Q: What chemical problem does this site pose for a binder?

A: The target, a YCII-related domain-containing protein from Acidobacteriaceae, presents loops rich in proline, with phenylalanine, methionine and a few charges alongside. A nanobody has to cover this uneven, largely nonpolar surface while accommodating its polar groups. All structures and binding changes here are computed predictions, not measurements.

Q: Residues are numbered sequentially along each chain, without an antibody scheme.

The target is: MELMAHFFIKLIGPRPTFPFDMNESERALMTQHAQYFQERFNQRKVLIYGPVMDPQGPYGMGVLEVADDAEARGIMDADPSVVAGLNRYEMYPMKIGGAQASAV

The starting nanobody is: QVQLVESGGGVVQPGRSLRLSCAASGSNVILLMTGWYRQAPGKQRELVASIVVETSATNYADSVKGRFTISRDNSKNTMYLQMNSLKPEDTAVYYCYAWYARPISAGQYDFDAYWGQGTQVTVSS

Here is the predicted structure of the unmutated complex.
Amino acid sequence: MELMAHFFIKLIGPRPTFPFDMNESERALMTQHAQYFQERFNQRKVLIYGPVMDPQGPYGMGVLEVADDAEARGIMDADPSVVAGLNRYEMYPMKIGGAQASAV
Amino acid sequence: QVQLVESGGGVVQPGRSLRLSCAASGSNVILLMTGWYRQAPGKQRELVASIVVETSATNYADSVKGRFTISRDNSKNTMYLQMNSLKPEDTAVYYCYAWYARPISAGQYDFDAYWGQGTQVTVSS
């Protein structure tokens, strides 16, 4: 069995009104963040990512496929929005019970 | 791009009602979530009401629950906030917001938020 590890990521903004009231610098960081995740998705390090539309306060989610915990933390710690202190993240190991191709 | 314009603010006495409107314009986007936040003088911004478009699920701040109602027009270009039984503590600038998806390739999307310039609501005796 291939020994890939999977991690669920919850990305949490700085306040409940985020991203709906971003200033200029925050918008620039979120643009960099979006590009950063897109690149990791193209490298197959991120399997799924996107916003969760919780009406009490949205948050980001991602599923990483990486070698181990250290690689997962390395990816998330290098996210420009995390480096700048705009977003924080929670990370939990998980197992994939099943995955299907998107219907598009 | 997307533009949002609020209207319907004003000065009213406590116990009265106002209806705020938010008109949206823009193309080639998919509306995901929309709602209102407010900022009173000297206070942090507060989410007031929200709608998740796909499910019609709503959320209201505890301070307005039972008094305010968010709704959308069938055209999906206009959102409303009906504010009943207004109190002085409802005095604030009210902003509508919208969160959109834009396709960038098969199965991939960009997500971006927009908000208006705000409309003043003043509740004074």
């Amino acid at each position: 069995m291939e020994l890939m590890a999977h991690f669920f990521i919850k990305l949490i903004g700085p306040r409940p009104t985020f991203p709906f009231d971003m200033n200029e610098s925050e918008r620039a960081l979120m643009t960099q963040h979006a590009q950063y995740f897109q690149e990791r998705f193209n490298q197959r390090k991120v399997l799924i990512y996107g916003p969760v539309m919780d009406p009490q306060g949205p948050y980001g989610m991602g599923v990483l496929e990486v070698a181990d915990d250290a690689e997962a933390r390395g990816i998330m710690d290098a996210d420009p929005s995390v480096v700048a202190g705009l977003n924080r993240y929670e990370m939990y190991p998980m197992k994939i019970g099943g995955a299907q191709a998107s219907a598009v | 791009q997307v533009q949002l314009v609020e209207s319907g603010g004003g000065v009213v006495q406590p116990g009265r009602s106002l209806r705020l409107s938010c008109a949206a314009s823009g193309s080639n986007v998919i509306l995901l979530m929309t709602g209102w936040y407010r900022q009173a003088p000297g206070k942090q911004r507060e989410l007031v009401a929200s709608i998740v478009v796909e499910t019609s699920a709503t959320n209201y701040a505890d301070s307005v629950k039972g008094r305010f109602t968010i709704s959308r027009d069938n055209s999906k270009n206009t959102m409303y906030l009906q504010m009943n039984s207004l109190k002085p503590e409802d005095t604030a600038v009210y902003y509508c917001y919208a969160w959109y998806a834009r396709p960038i390739s098969a199965g991939q999307y960009d997500f971006d938020a927009y908000w208006g310039q705000g409309t003043q609501v003043t509740v004074s005796s």

What does T58S/N59D/A113E do? In CDR2, T58 grazes target P55 and N59 rests on target P55 and Q56. In CDR3, A113 lies against target P19 and F20.

A: Predicted binding is greatly reduced, and no reliable pose emerges. Two new negative charges beside largely nonpolar partners may be costly, though the swaps cannot be separated. The starting design remains the current lead.

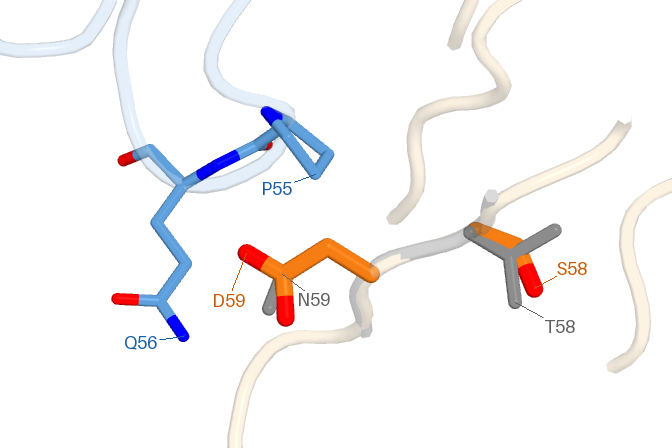
N59D and T58S are overlaid on the earlier pose near target P55 and Q56, with old side chains gray, new ones orange and target residues blue. Dashes in these pictures mark polar contacts in a single prediction; the text goes by what most predictions agree on, which may be fewer bonds.

Q: What about W99M in CDR3, where tryptophan touches target P19, F20, P51, M53 and P58?

A: Predicted binding is improved, making this variant the current lead. Methionine keeps all five partners, and binder M33 now reaches target P58. A flexible chain probably fits among these residues more easily than a rigid double ring.

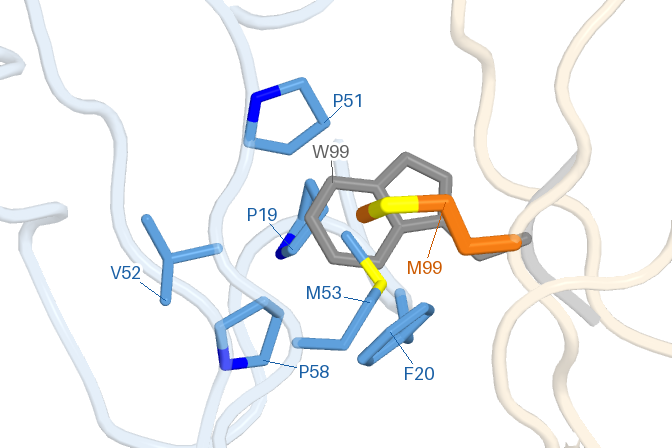
W99M is shown among target P19, F20, P51, V52, M53 and P58.

Q: Y97, also in CDR3, leans on target F20. How does Y97V fare?

A: It reduces predicted binding. Valine still meets F20, but framework Y37 loses its hydrogen bond to that residue's backbone, and framework L47 leaves target P16. The larger tyrosine may support the surrounding contacts.

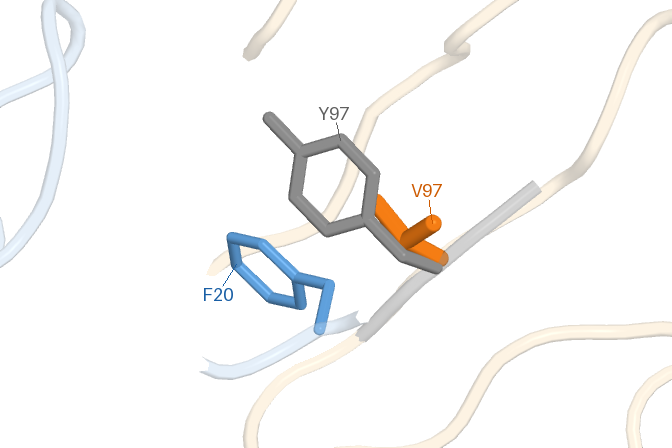
Y97V is shown beside target F20.

Q: And V52M? The binder's V52, in CDR2, sits against target M53 and P55.

A: Predicted binding is sharply reduced. Methionine keeps only M53, while binder M33 loses target P55 and P58. The space seems to suit a compact side chain.

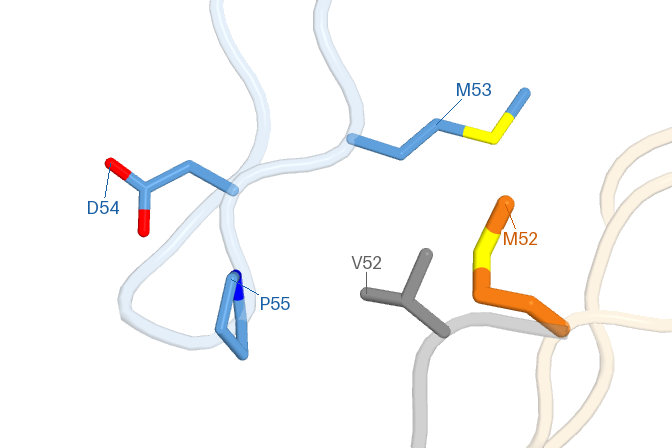
V52M is shown with target M53, D54 and P55.

Q: M33 in CDR1 contacts target M53, P55 and P58. What happens with M33I?

A: There is a large reduction in predicted binding. Isoleucine trades P55 for target F20, and binder Y37 loses its hydrogen bond, although binder N59 gains one to the P55 backbone. Branching near the backbone may fit poorly here.

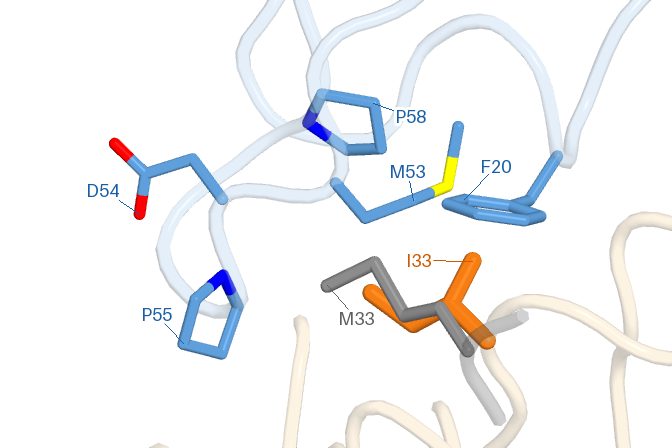
M33I is shown with target F20, M53, D54, P55 and P58.

Q: Consider L32A/S50L/N59I. L32 touches target M53, S50 hydrogen-bonds to the target's P55 backbone, and N59 meets target P55 and Q56.

A: Predicted binding is much reduced, with no dependable pose. Leucine cannot make serine's side-chain hydrogen bond and alanine offers less surface, but any of the three swaps could be responsible.

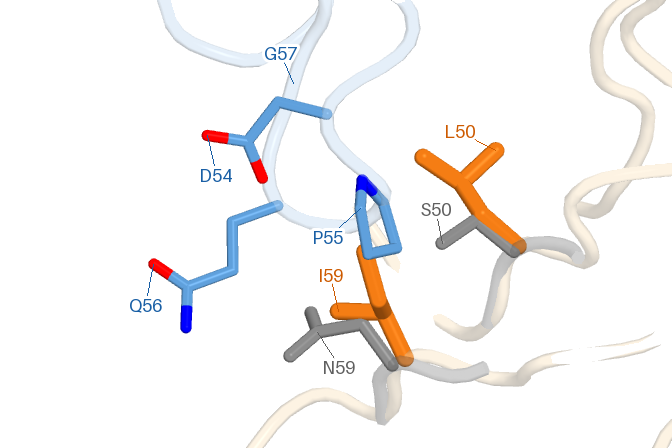
N59I and S50L are overlaid on the earlier pose by target D54, P55, Q56 and G57.

Q: What of Y97V/D110M? Y97 rests on target F20, while D110 in CDR3 has no lasting target contact.

A: This reduces predicted binding. V97 keeps F20, and M110 just brushes target Q38. Binder Y37 and L47 lose the same contacts as with Y97V alone, which points to the valine.

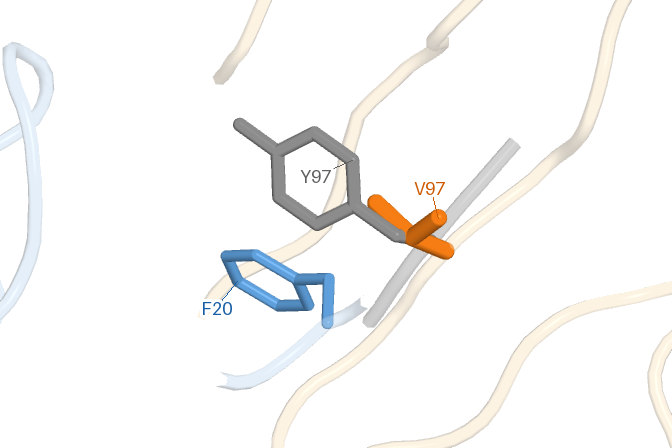
Y97V is shown next to target F20.

Q: How about A57G/Y97T/F111L? A57 skims target P55, Y97 touches target F20, and F111 lies on target P51.

A: Predicted binding is strongly reduced. Each replacement keeps its partner, yet the hydrogen bond from binder Y37 disappears. Smaller side chains may fill the interface less well, though their separate effects are unknown.

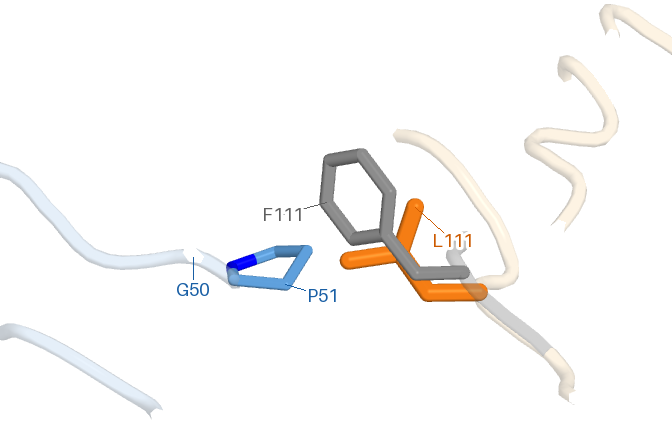
F111L is shown by target G50 and P51.

Q: Take M99F/A113W. M99 contacts target P19, F20, P51, M53 and P58, and A113 contacts target P19 and F20.

A: The pair greatly reduces predicted binding. W113 adds target M22 and P58, but F99 retains only P51 and M53, and framework W115 loses target F20. The two bulky side chains may compete for room.

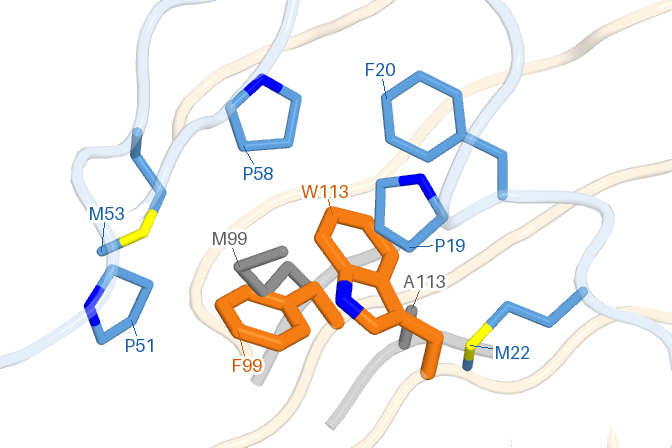
M99F and A113W are shown with target P19, F20, M22, P51, M53 and P58.

Q: And M33Y/A57Y/F111I? M33 meets target M53, P55 and P58, A57 grazes target P55, and F111 covers target P51.

A: Predicted binding is heavily reduced, and the pose becomes uncertain. Two tyrosines might crowd the target's P55 loop, but there are no trustworthy contacts to test that idea.

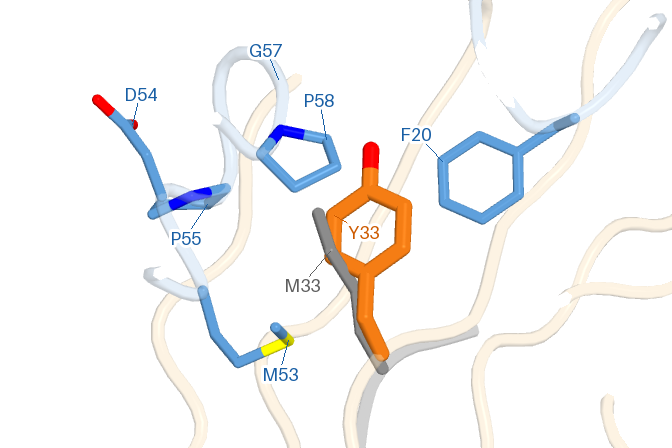
M33Y is overlaid on the earlier pose near target F20, M53, D54, P55, G57 and P58.

Q: In CDR3, G107 lightly touches target V104 and F111 sits on target P51. What does G107R/F111Y do?

A: Predicted binding is essentially unchanged, so the current lead stays. R107 skims target S102, Y111 keeps P51, and binder Q108 gains a hydrogen bond to target Y49. Either ring seems able to cover the proline.

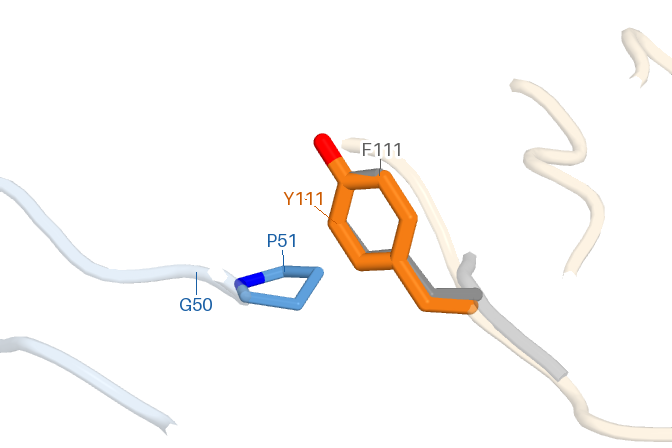
F111Y is shown by target G50 and P51.

Q: What about M33F/A101T/A113F? M33 touches target M53, P55 and P58, A101 has no regular partner, and A113 touches target P19 and F20.

A: Predicted binding is improved, and all three swaps enter the current lead. F33 adds target F20 and D54, F113 adds target M22, and binder Q108 hydrogen-bonds to target Y49, while binder M99 gives up P19. T101 stays clear of the target. The rings plausibly extend nonpolar coverage around F20, but neither is tested alone.

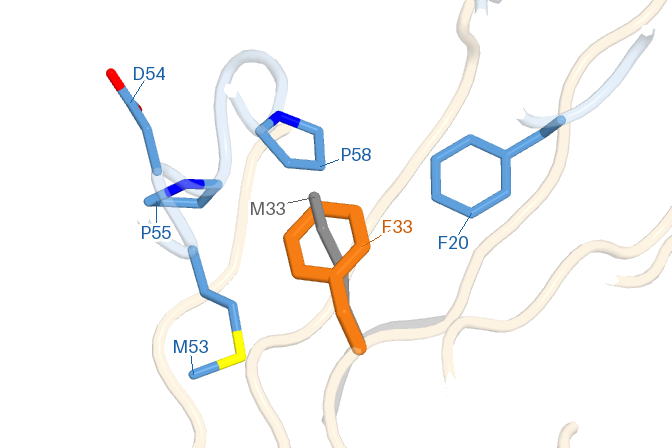
M33F is shown with target F20, M53, D54, P55 and P58.

Q: How does G107R/D110M fare? G107 grazes target V104, and D110 now grazes target Q38.

A: It improves predicted binding and becomes the current lead. R107 lies against target F41, and M110 brushes target A34 and Q38. Arginine can pair favorably with an aromatic ring, and losing aspartate's charge may help. Both swaps appear in earlier variants without a gain, so the combination or its setting may matter.

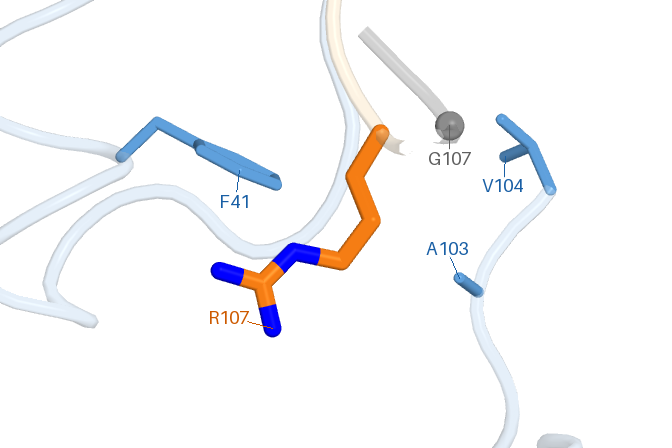
G107R is shown with target F41, A103 and V104.

Q: A98 in CDR3 makes only glancing contact with target F20. What happens with A98G?

A: Predicted binding is about the same, and the current lead keeps alanine. Glycine still skims F20, though binder R107 loses target F41. The methyl group appears to contribute little.

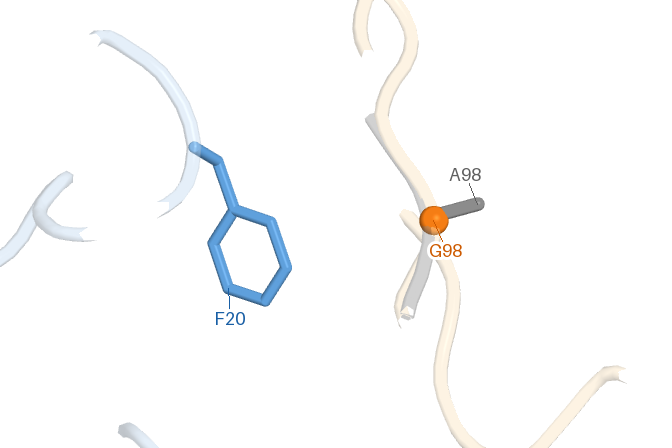
A98G is shown near target F20.

Q: And M99F/Y109M? M99 meets target F20, P51, M53 and P58, while Y109 brushes target Y49.

A: Predicted binding is markedly reduced. M109 reaches target V104, but F99 again holds only P51 and M53, and binder Y37 loses target T17 and F20. The repeated pattern casts suspicion on F99 without isolating it.

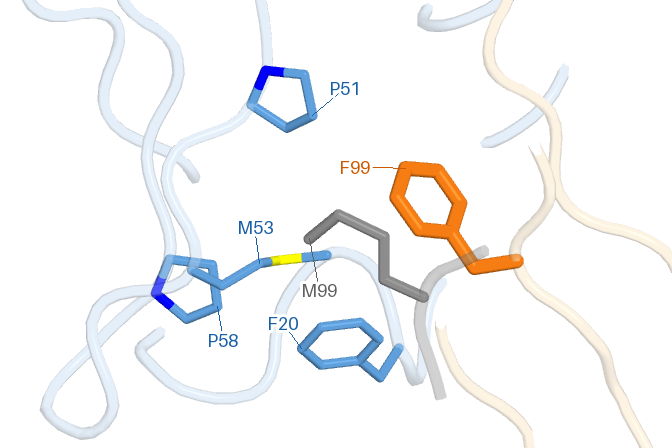
M99F is shown with target F20, P51, M53 and P58.

Q: What does M99W do in this setting, with methionine touching those same four target residues?

A: It greatly reduces predicted binding. Tryptophan keeps all four and adds target V52, but binder F33 loses target P55 and P58, and binder Y37 loses its hydrogen bond. The extra bulk seems to dislodge neighboring contacts.

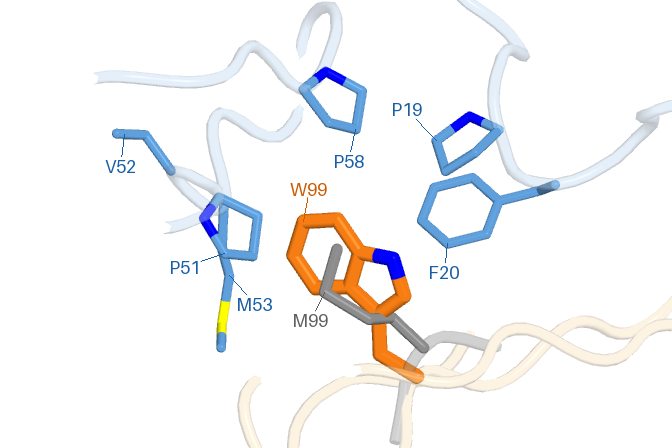
M99W is shown among target P19, F20, P51, V52, M53 and P58.

Q: F113 rests on target P19, F20 and M22. How about F113H?

A: Predicted binding is severely reduced, leaving no credible pose. Since both alanine and phenylalanine are accommodated here, histidine's polarity is a likelier cause than its size.

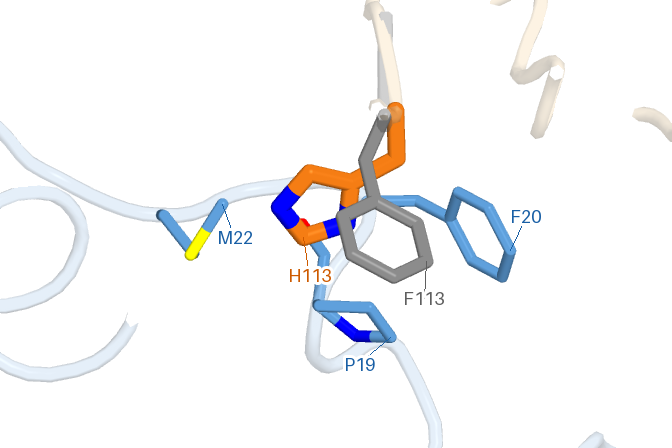
F113H is overlaid on the earlier pose by target P19, F20 and M22.

Q: Consider M99Y/M110E. M99 contacts target F20, P51, M53 and P58, and M110 skims target A34 and Q38.

A: The reduction in predicted binding is large. Y99 and binder Y37 both lose F20, and E110 finds no stable partner, despite a salt bridge forming between binder D112 and target R27. A ring at 99 again looks awkward, though the added charge may contribute.

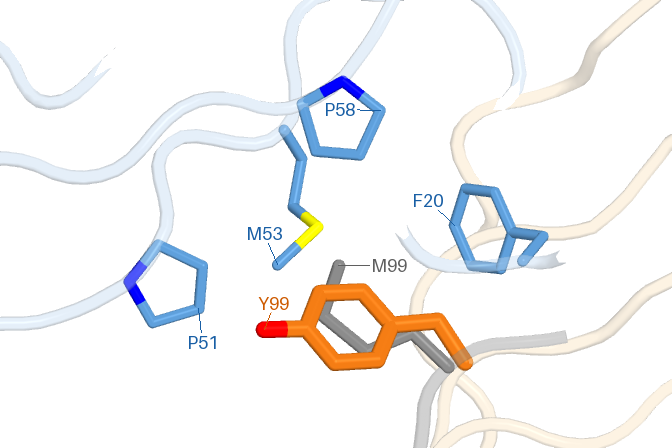
M99Y is shown with target F20, P51, M53 and P58.

Q: What of N59Q/Y97T? N59 touches target P55 and Q56, and Y97 touches target F20.

A: Predicted binding is reduced. Q59 keeps only P55, and T97 still meets F20. Binder L47 and Y109 gain contacts, but binder L32 loses target M53 and binder F33 loses target P55 and P58. Shrinking residue 97 may again loosen the fit, though the swaps are not separated.

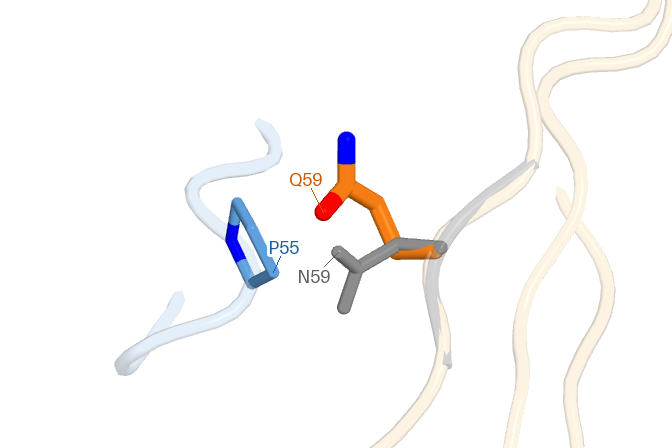
N59Q is shown by target P55, with the old binder overlaid on the new pose.

Q: Which design comes out best overall?

A: The current lead, carrying M33F/W99M/A101T/G107R/D110M/A113F. Its predicted binding is greatly improved over the start, and its interface is modelled with confidence.

Its sequence is: QVQLVESGGGVVQPGRSLRLSCAASGSNVILLFTGWYRQAPGKQRELVASIVVETSATNYADSVKGRFTISRDNSKNTMYLQMNSLKPEDTAVYYCYAMYTRPISARQYMFDFYWGQGTQVTVSS

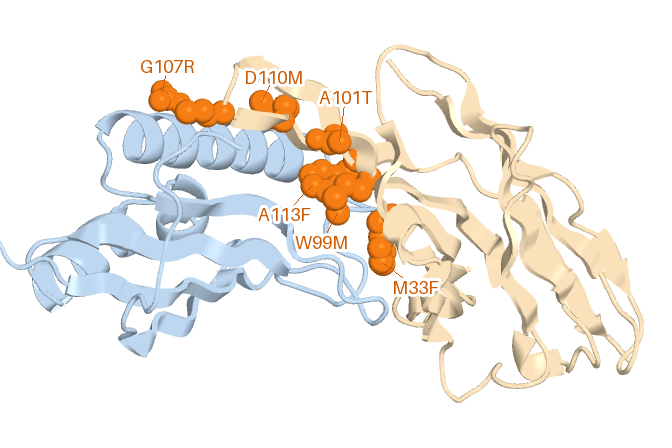
The whole final complex shows the target in pale blue and the binder in pale orange, with side chains that differ from the start as orange spheres.

Q: What does this target want from a binder?

A: The predictions favor a close, mostly nonpolar fit around target F20 and the patch formed by P51, M53, P55 and P58. On the binder, that means flexible methionine at 99, compact valine at 52, tyrosine at 97 and a ring at 111. Phenylalanines at 33 and 113 are favored as part of one combined change, as are R107 and M110 beside the target's helix.

Binder Y37, L47 and W115 cover the target's loop from P16 to M22. Polar anchors come from binder Y37 and S50, which hydrogen-bond to the target's backbone, and from binder R45, which pairs with target D21.

The predictions disfavor rings at binder position 99, small residues at 97, methionine at 52, isoleucine at 33 and histidine at 113. A swap that keeps or adds contacts can still reduce predicted binding, apparently by disturbing its neighbors, and loss of the hydrogen bond from binder Y37 to target F20 is a recurring warning sign.